Designing a minibinder against a DUF1330 protein

A leucine, set among charged side chains, marked a largely helical patch on our target, the DUF1330 domain-containing protein from a Burkholderiaceae bacterium.

The target sequence was: MPAYLVGTIRITDDSRWQQYVKRVGATFTAQGGKVLFRAVSAAQLNGQAHGDRIVVAEFADLQALKRWHDSAEYQELIALREAGADVVLTAYET

The 65-residue minibinder began as: SPILKKMGATEEEADALVERLRGMTPKERADAIFDFAKEHGLDSPEKMDEYFLEFFQYIMEKLNQ

Predicted starting complex, target first:
Amino acid sequence: MPAYLVGTIRITDDSRWQQYVKRVGATFTAQGGKVLFRAVSAAQLNGQAHGDRIVVAEFADLQALKRWHDSAEYQELIALREAGADVVLTAYET
Amino acid sequence: SPILKKMGATEEEADALVERLRGMTPKERADAIFDFAKEHGLDSPEKMDEYFLEFFQYIMEKLNQ
Repeated sequence: MPAYLVGTIRITDDSRWQQYVKRVGATFTAQGGKVLFRAVSAAQLNGQAHGDRIVVAEFADLQALKRWHDSAEYQELIALREAGADVVLTAYET
Repeated sequence: SPILKKMGATEEEADALVERLRGMTPKERADAIFDFAKEHGLDSPEKMDEYFLEFFQYIMEKLNQ
């Protein structure tokens, strides 16, 4: 059953964030992940959003998603991610 | 290391950086690595774009050894 990574992002340093963005795509592909879309908030219809940007990626299952997150290649990028943005990552199962 | 030569940094300077990083949070590590790069030859946006990720990977590999 597909699993979905949903990231909400509040960029704190754009130039540093872009260094993370340059590398993160390859880590998804290496573990069978596929970015479905990225978007920027247009309106807050109810409640409070964590950040103004989202990313949604699909994996074959939760095990694949966790393998991506735990991979050496992705783990190396976490310091860079944290230097560029405040990010919340959530895994969803179907 | 080829990336250190491109930056004008020494192995001793890189080793000292790695030792400082061991006690830091991930954000503090990234901040320190960016600062080191800027101080050692990556002093323009173009040089950062060209060399930073190679340097970052080199340092993180040393840190994880």

Every structure and every effect on binding here was computed, not measured. Each round mutated the reference, meaning the best design so far, and mutations were carried forward only if they improved on it.

We began with Lys27Tyr, in the binder's third helix. The starting design had no reliable placement on the target, so the lysine had no contacts to describe. The mutation was predicted to weaken binding. The mutant could not be placed reliably either, leaving the result unexplained.

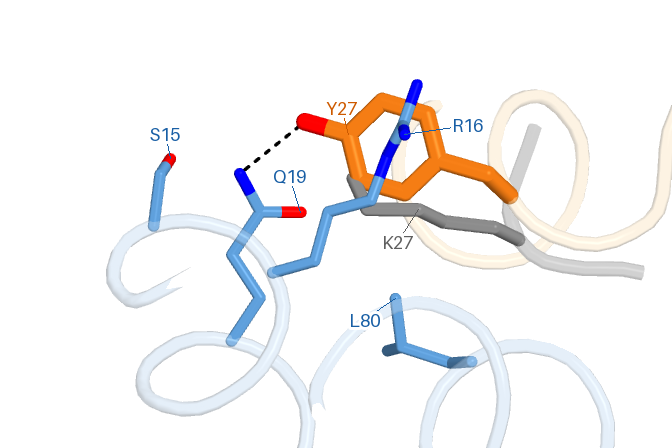
Lys27Tyr, with the old binder laid onto the new pose, showing the old side chain in gray, the new in orange, and target Ser15, Arg16, Gln19 and Leu80 in blue. Each close-up shows one of several predicted models, with close polar atoms joined by dashes; some don't hold up in repeat predictions, and the text doesn't count them.

Phe34Trp changed another residue of that helix with no assignable contacts. The modelled interface improved, and this became the reference. The binder now had a credible position, with the tryptophan against target Ser15, Arg16 and Gln19. The larger ring may have given this version of the binder a foothold.

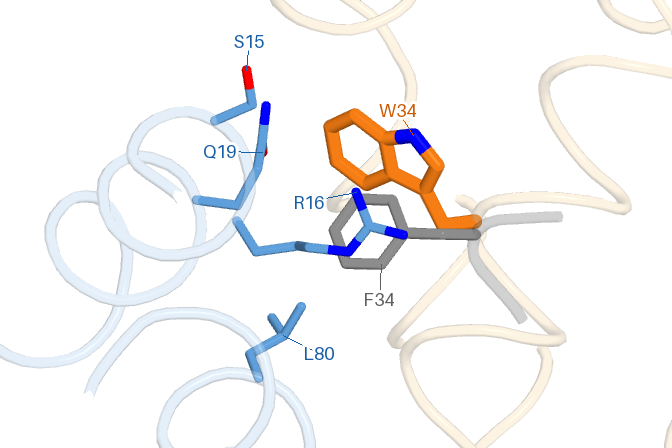
Phe34Trp beside target Ser15, Arg16, Gln19 and Leu80.

Ala30Leu enlarged a side chain that rested on target Ala79 and Leu80. Predicted binding was much weaker. The binder lost its defined position, suggesting that the helices came too close here to admit a leucine.

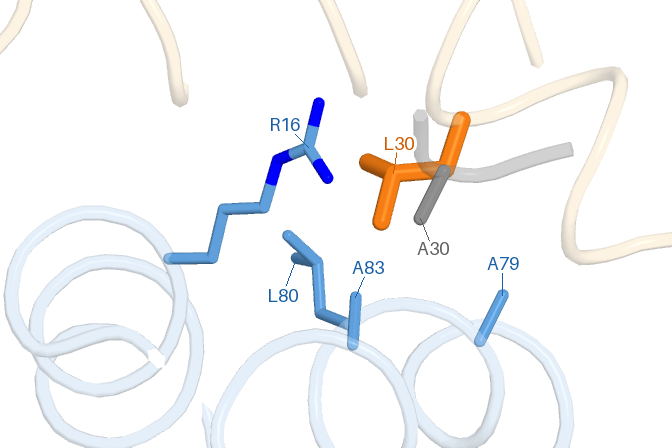
Ala30Leu near target Arg16, Ala79, Leu80 and Ala83.

In the fourth helix, Leu53Ala shortened a residue lying against target Lys22 and Arg23. This was predicted to be severely damaging. No dependable complex remained, probably because alanine could not reach the long hydrocarbon stems of those basic residues.

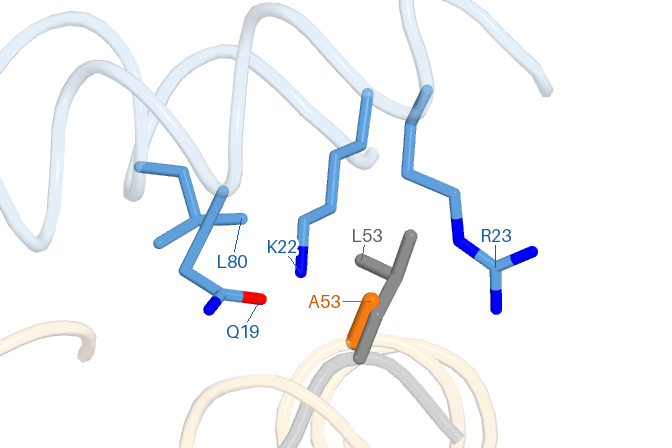
Leu53Ala with target Gln19, Lys22, Arg23 and Leu80.

Ala30Gly/Asp31Asn altered both the alanine against target Ala79 and Leu80 and an aspartate that formed a salt bridge with target Arg16. The modelled interface improved greatly, and both mutations were kept. The glycine only grazed target Ala79 and Ala83, while the asparagine hydrogen-bonded to Arg16. Binder Asp35 took over the salt bridge, and binder Asp49 gained a hydrogen bond to target Gln19. Binder Pro26 shifted from target Ala79 to Ile78, and binder Lys27 left target Ala83. The helix may have settled into a better position, though neither mutation could be credited alone.

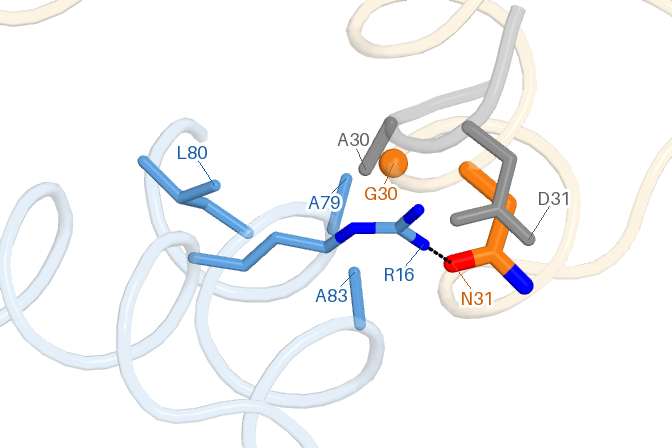
Ala30Gly/Asp31Asn facing target Arg16, Ala79, Leu80 and Ala83.

Gly30Val put a branched side chain where the glycine skimmed target Ala79 and Ala83. It was predicted to weaken binding sharply. The binder no longer docked convincingly, presumably for lack of room.

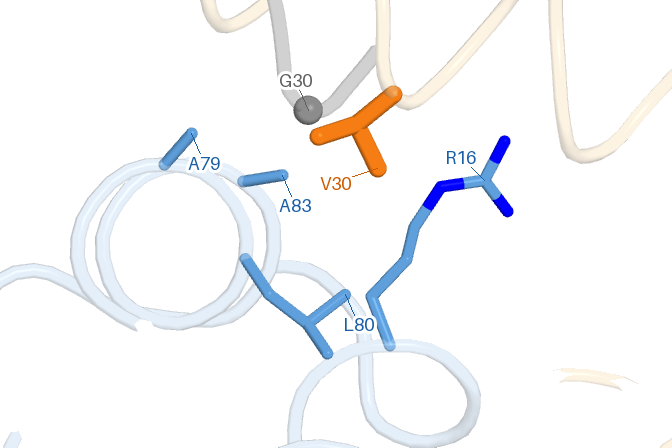
Gly30Val near target Arg16, Ala79, Leu80 and Ala83.

Trp34Phe restored the original residue in place of the tryptophan on target Ser15, Arg16 and Gln19. The reversal was predicted to be advantageous and entered the reference. Phenylalanine kept Arg16 and Gln19 and reached target Leu80 and Ala83, although binder Phe56 lost touch with target Ala79. The preferred ring apparently depended on its neighbours: with binder positions 30 and 31 changed, the smaller one could span both target helices.

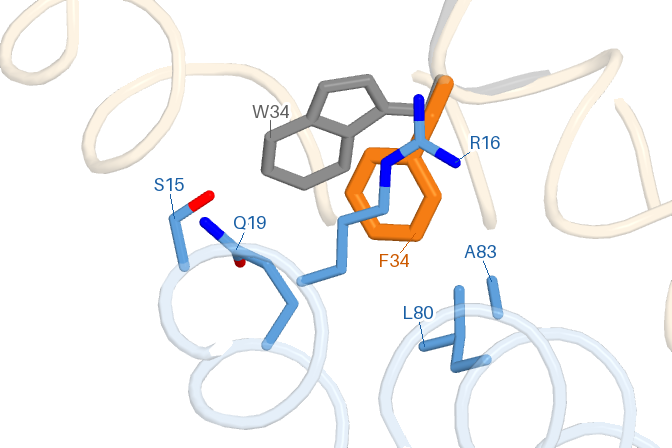
Trp34Phe among target Ser15, Arg16, Gln19, Leu80 and Ala83.

Met60Arg introduced a positive charge where methionine leaned on target Glu76. The modelled interface deteriorated badly. Arginine kept that contact and added a salt bridge, and binder Met48 met target Gln19, but binder Asp49 and Leu53 lost contacts with target Lys22. An exposed ion pair may not repay the cost of shedding water, though the contacts did not clearly explain so large a loss.

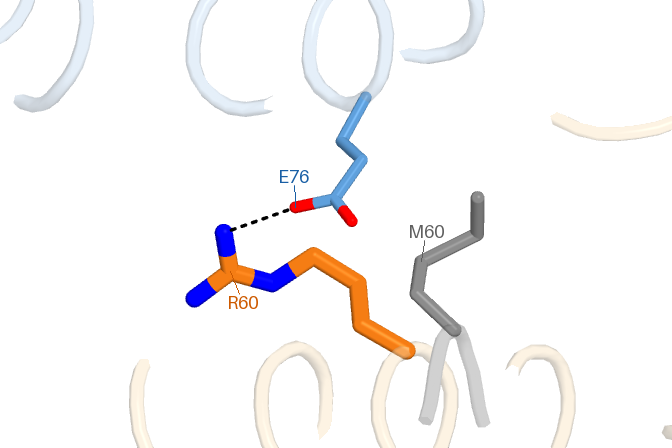
Met60Arg opposite target Glu76.

Phe56Trp expanded a ring that sat on target Glu76 and Leu80. Predicted binding was far weaker. Tryptophan hydrogen-bonded to the Glu76 backbone and lay against target Ala79 and Leu80. Binder Lys27 gained a hydrogen bond to the backbone of target Glu82, while the same Lys22 contacts disappeared. Perhaps the double ring was too broad to fit without shifting the binder.

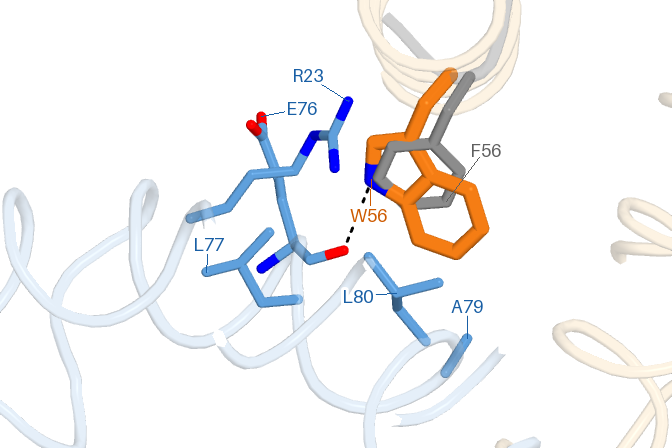
Phe56Trp with target Arg23, Glu76, Leu77, Ala79 and Leu80.

Leu53Tyr replaced a leucine that by now touched target Gln19, Lys22 and Arg23. It was predicted to strengthen binding and was carried forward. Tyrosine lay against target Arg23 and Leu80, and binder Phe56 regained target Ala79, although binder Asp49 lost its hydrogen bonds to target Gln19 and Lys22. Together with the alanine result, this suggested that the position rewarded a side chain long enough to bridge the target helices.

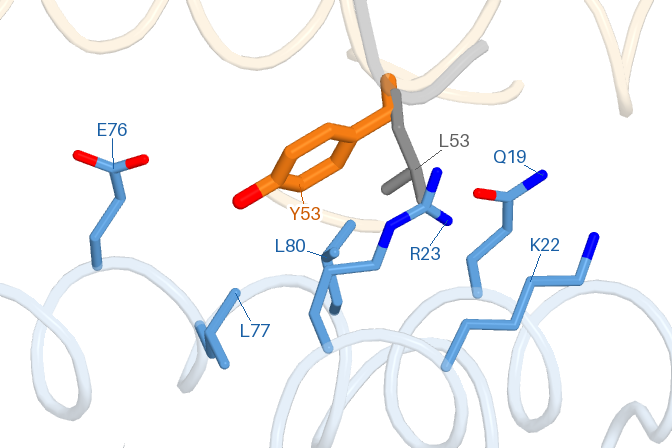
Leu53Tyr among target Gln19, Lys22, Arg23 and Leu80.

Lys27His changed a lysine that lay along target Glu82, hydrogen-bonded to its backbone and formed a salt bridge with target Asp86. The modelled interface deteriorated. Histidine preserved both Glu82 interactions but not the salt bridge, which probably required lysine's reach and charge.

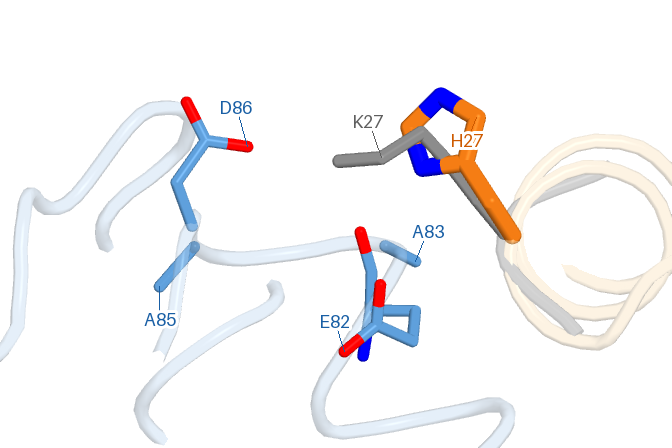
Lys27His beside target Glu82, Ala83, Ala85 and Asp86.

Phe56Tyr added a hydroxyl to the ring covering target Glu76, Ala79 and Leu80. It was predicted to be tolerated, with essentially no change, so the reference stood. Tyrosine kept the packing and hydrogen-bonded to the backbones of Glu76 and Leu80, while binder Lys27 and Tyr53 also gained contacts. The new bonds may merely have replaced bonds to water.

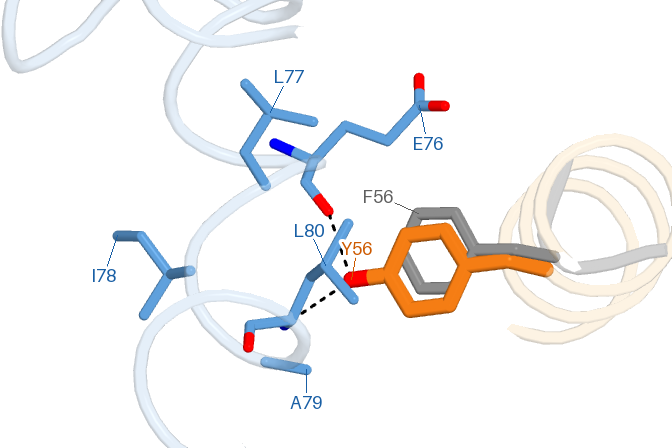
Phe56Tyr against target Glu76, Ala79 and Leu80.

Asp35Trp/Asp49Trp exchanged two aspartates that formed salt bridges with target Arg16 and Lys22, respectively. The pair was predicted to be highly damaging. Binder Trp35 found no lasting partner, while Trp49 lay on target Gln18, Gln19 and Lys22. Among other shifts, binder Phe34 lost target Gln19 and binder Phe52 lost target Leu80. Removing both charge pairs was a plausible cause, but the two effects could not be separated.

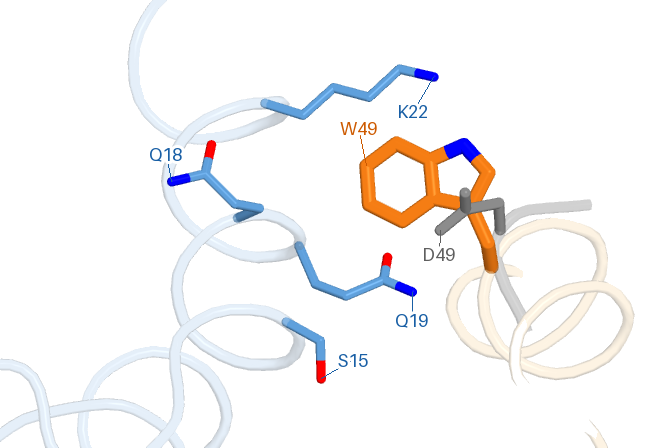
Asp49Trp near target Ser15, Gln18, Gln19 and Lys22.

Gly30Ile returned to the glycine that brushed target Ala79 and Ala83. Predicted binding was much weaker. As with valine and leucine, no trustworthy arrangement emerged, again pointing to crowding.

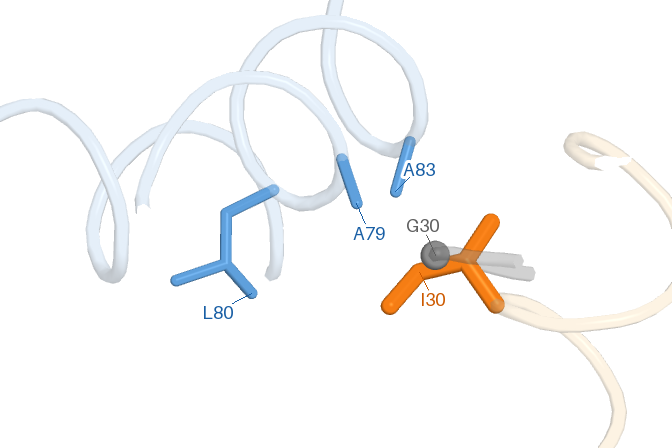
Gly30Ile facing target Ala79, Leu80 and Ala83.

Phe34Tyr modified the ring nestled among target Arg16, Gln19, Leu80 and Ala83. Predicted binding was about the same, and phenylalanine stayed. Tyrosine held all but Gln19, while binder Asp35 lost its salt bridge to Arg16. A single ring spanning both helices seemed to suffice.

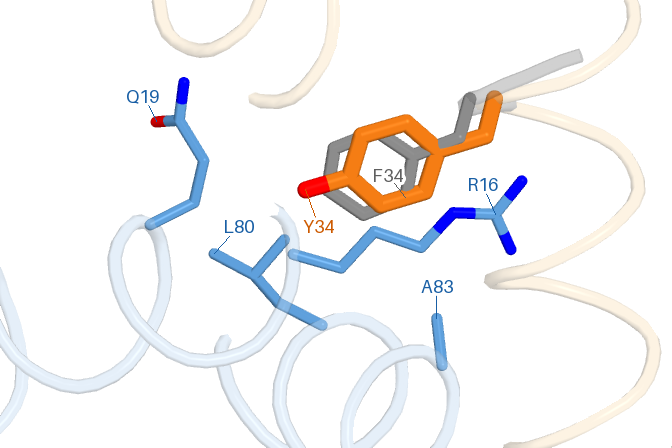
Phe34Tyr among target Arg16, Gln19, Leu80 and Ala83.

Phe52Asn put a small polar residue in place of a ring resting on target Gln19 and Leu80. The modelled interface deteriorated markedly. Asparagine scarcely reached Gln19, and binder Met60 came away from target Glu76. New polar contacts from binder Lys27 apparently could not make up for the lost hydrophobic cover over Leu80.

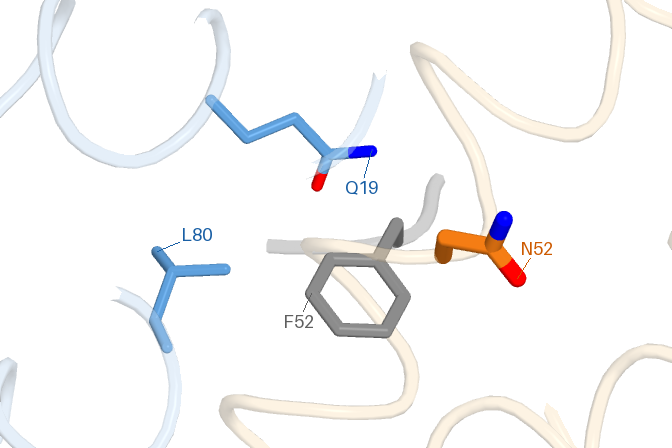
Phe52Asn beside target Gln19 and Leu80.

Met48Phe altered a residue joined to target Gln19 by a backbone hydrogen bond. It was predicted to weaken binding. Phenylalanine made only glancing contact with Gln19 and the bond was gone, perhaps because the stiff ring fitted less readily than flexible methionine.

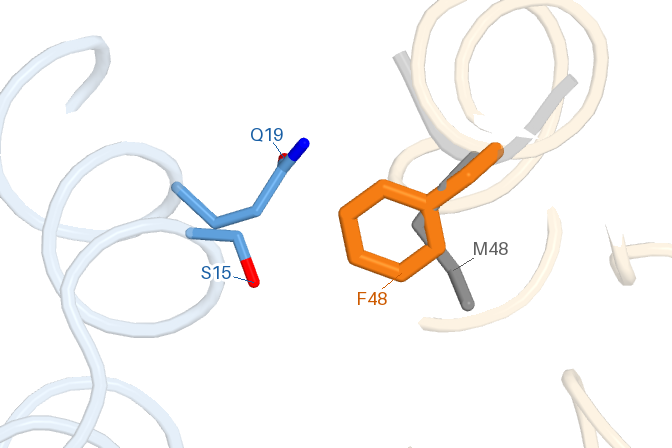
Met48Phe near target Ser15 and Gln19.

Gly30Met placed a flexible, unbranched chain where glycine lightly met target Ala79 and Ala83. This was predicted to be very damaging. The binder again lacked a settled position, so flexibility seemed no remedy for bulk.

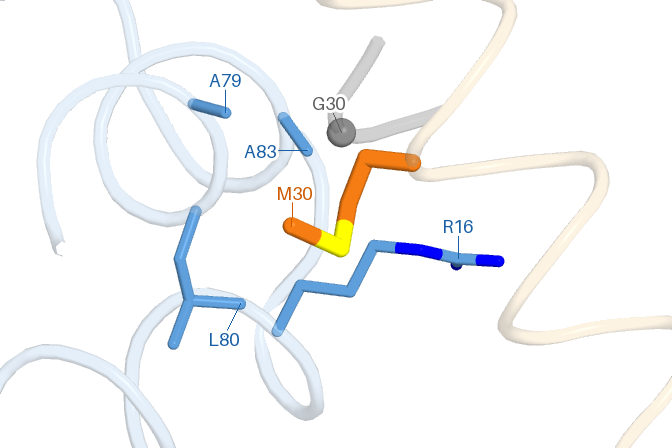
Gly30Met with target Arg16, Ala79, Leu80 and Ala83.

Pro26Val replaced a third-helix proline that touched target Ile78. Predicted binding was weaker. Valine kept Ile78 and added target Ala79 and Glu82, and binder Tyr53 reached target Leu77, so the contacts did not explain the loss. Proline's rigid backbone may have mattered more than the extra packing.

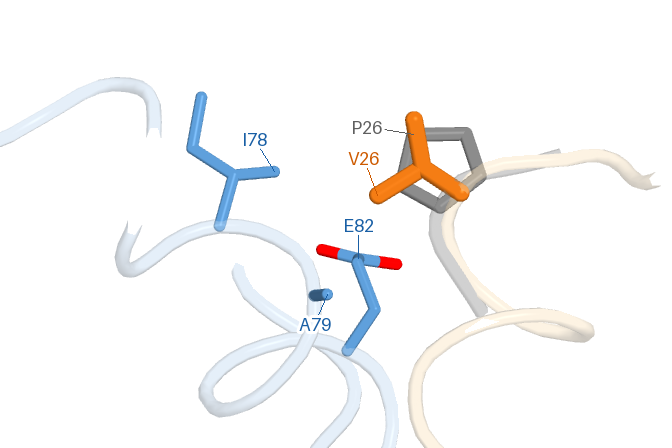
Pro26Val against target Ile78, Ala79 and Glu82.

The best design overall carried Ala30Gly/Asp31Asn/Leu53Tyr, with position 34 back at phenylalanine. Its interface was modelled with confidence, and its predicted binding was far stronger than at the start.

Its sequence was: SPILKKMGATEEEADALVERLRGMTPKERGNAIFDFAKEHGLDSPEKMDEYFYEFFQYIMEKLNQ

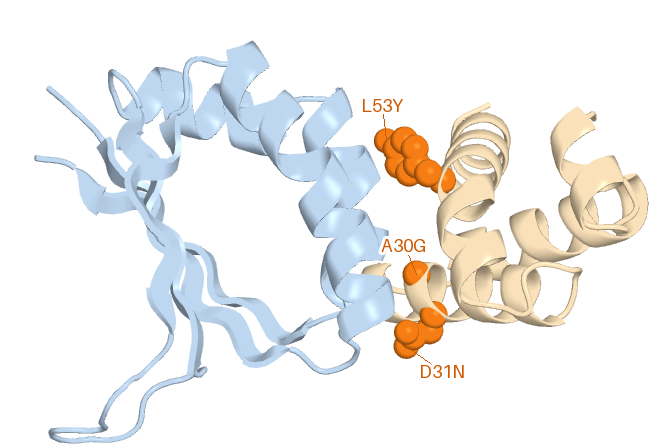
The whole final complex, with the target in pale blue, the binder in pale orange, and side chains that differ from the start as orange spheres.

So what did this target want from a binder? The predictions favored aromatic rings at binder positions 34, 52, 53 and 56, gathered around target Leu80. Phenylalanine or tyrosine served at 34 and 56, phenylalanine at 52 and tyrosine at 53. They also favored minimal bulk at binder position 30, opposite target Ala79 and Ala83, with glycine there and asparagine at 31 the best combination tried.

Around that core, the favored design matched the target's polar side chains: binder Lys27 with target Asp86, binder Asn31 and Asp35 with target Arg16, and binder Asp49 with target Lys22. The binder's Pro26, Met48 and Met60 each fared better than the one replacement tried.

The predictions argued against large side chains at binder position 30, small ones at 52 or 53, tryptophan at 56, arginine at 60, and trading both aspartates for tryptophan. Extra contacts alone were a poor guide, since several mutations added them while predicted binding stayed level or weakened.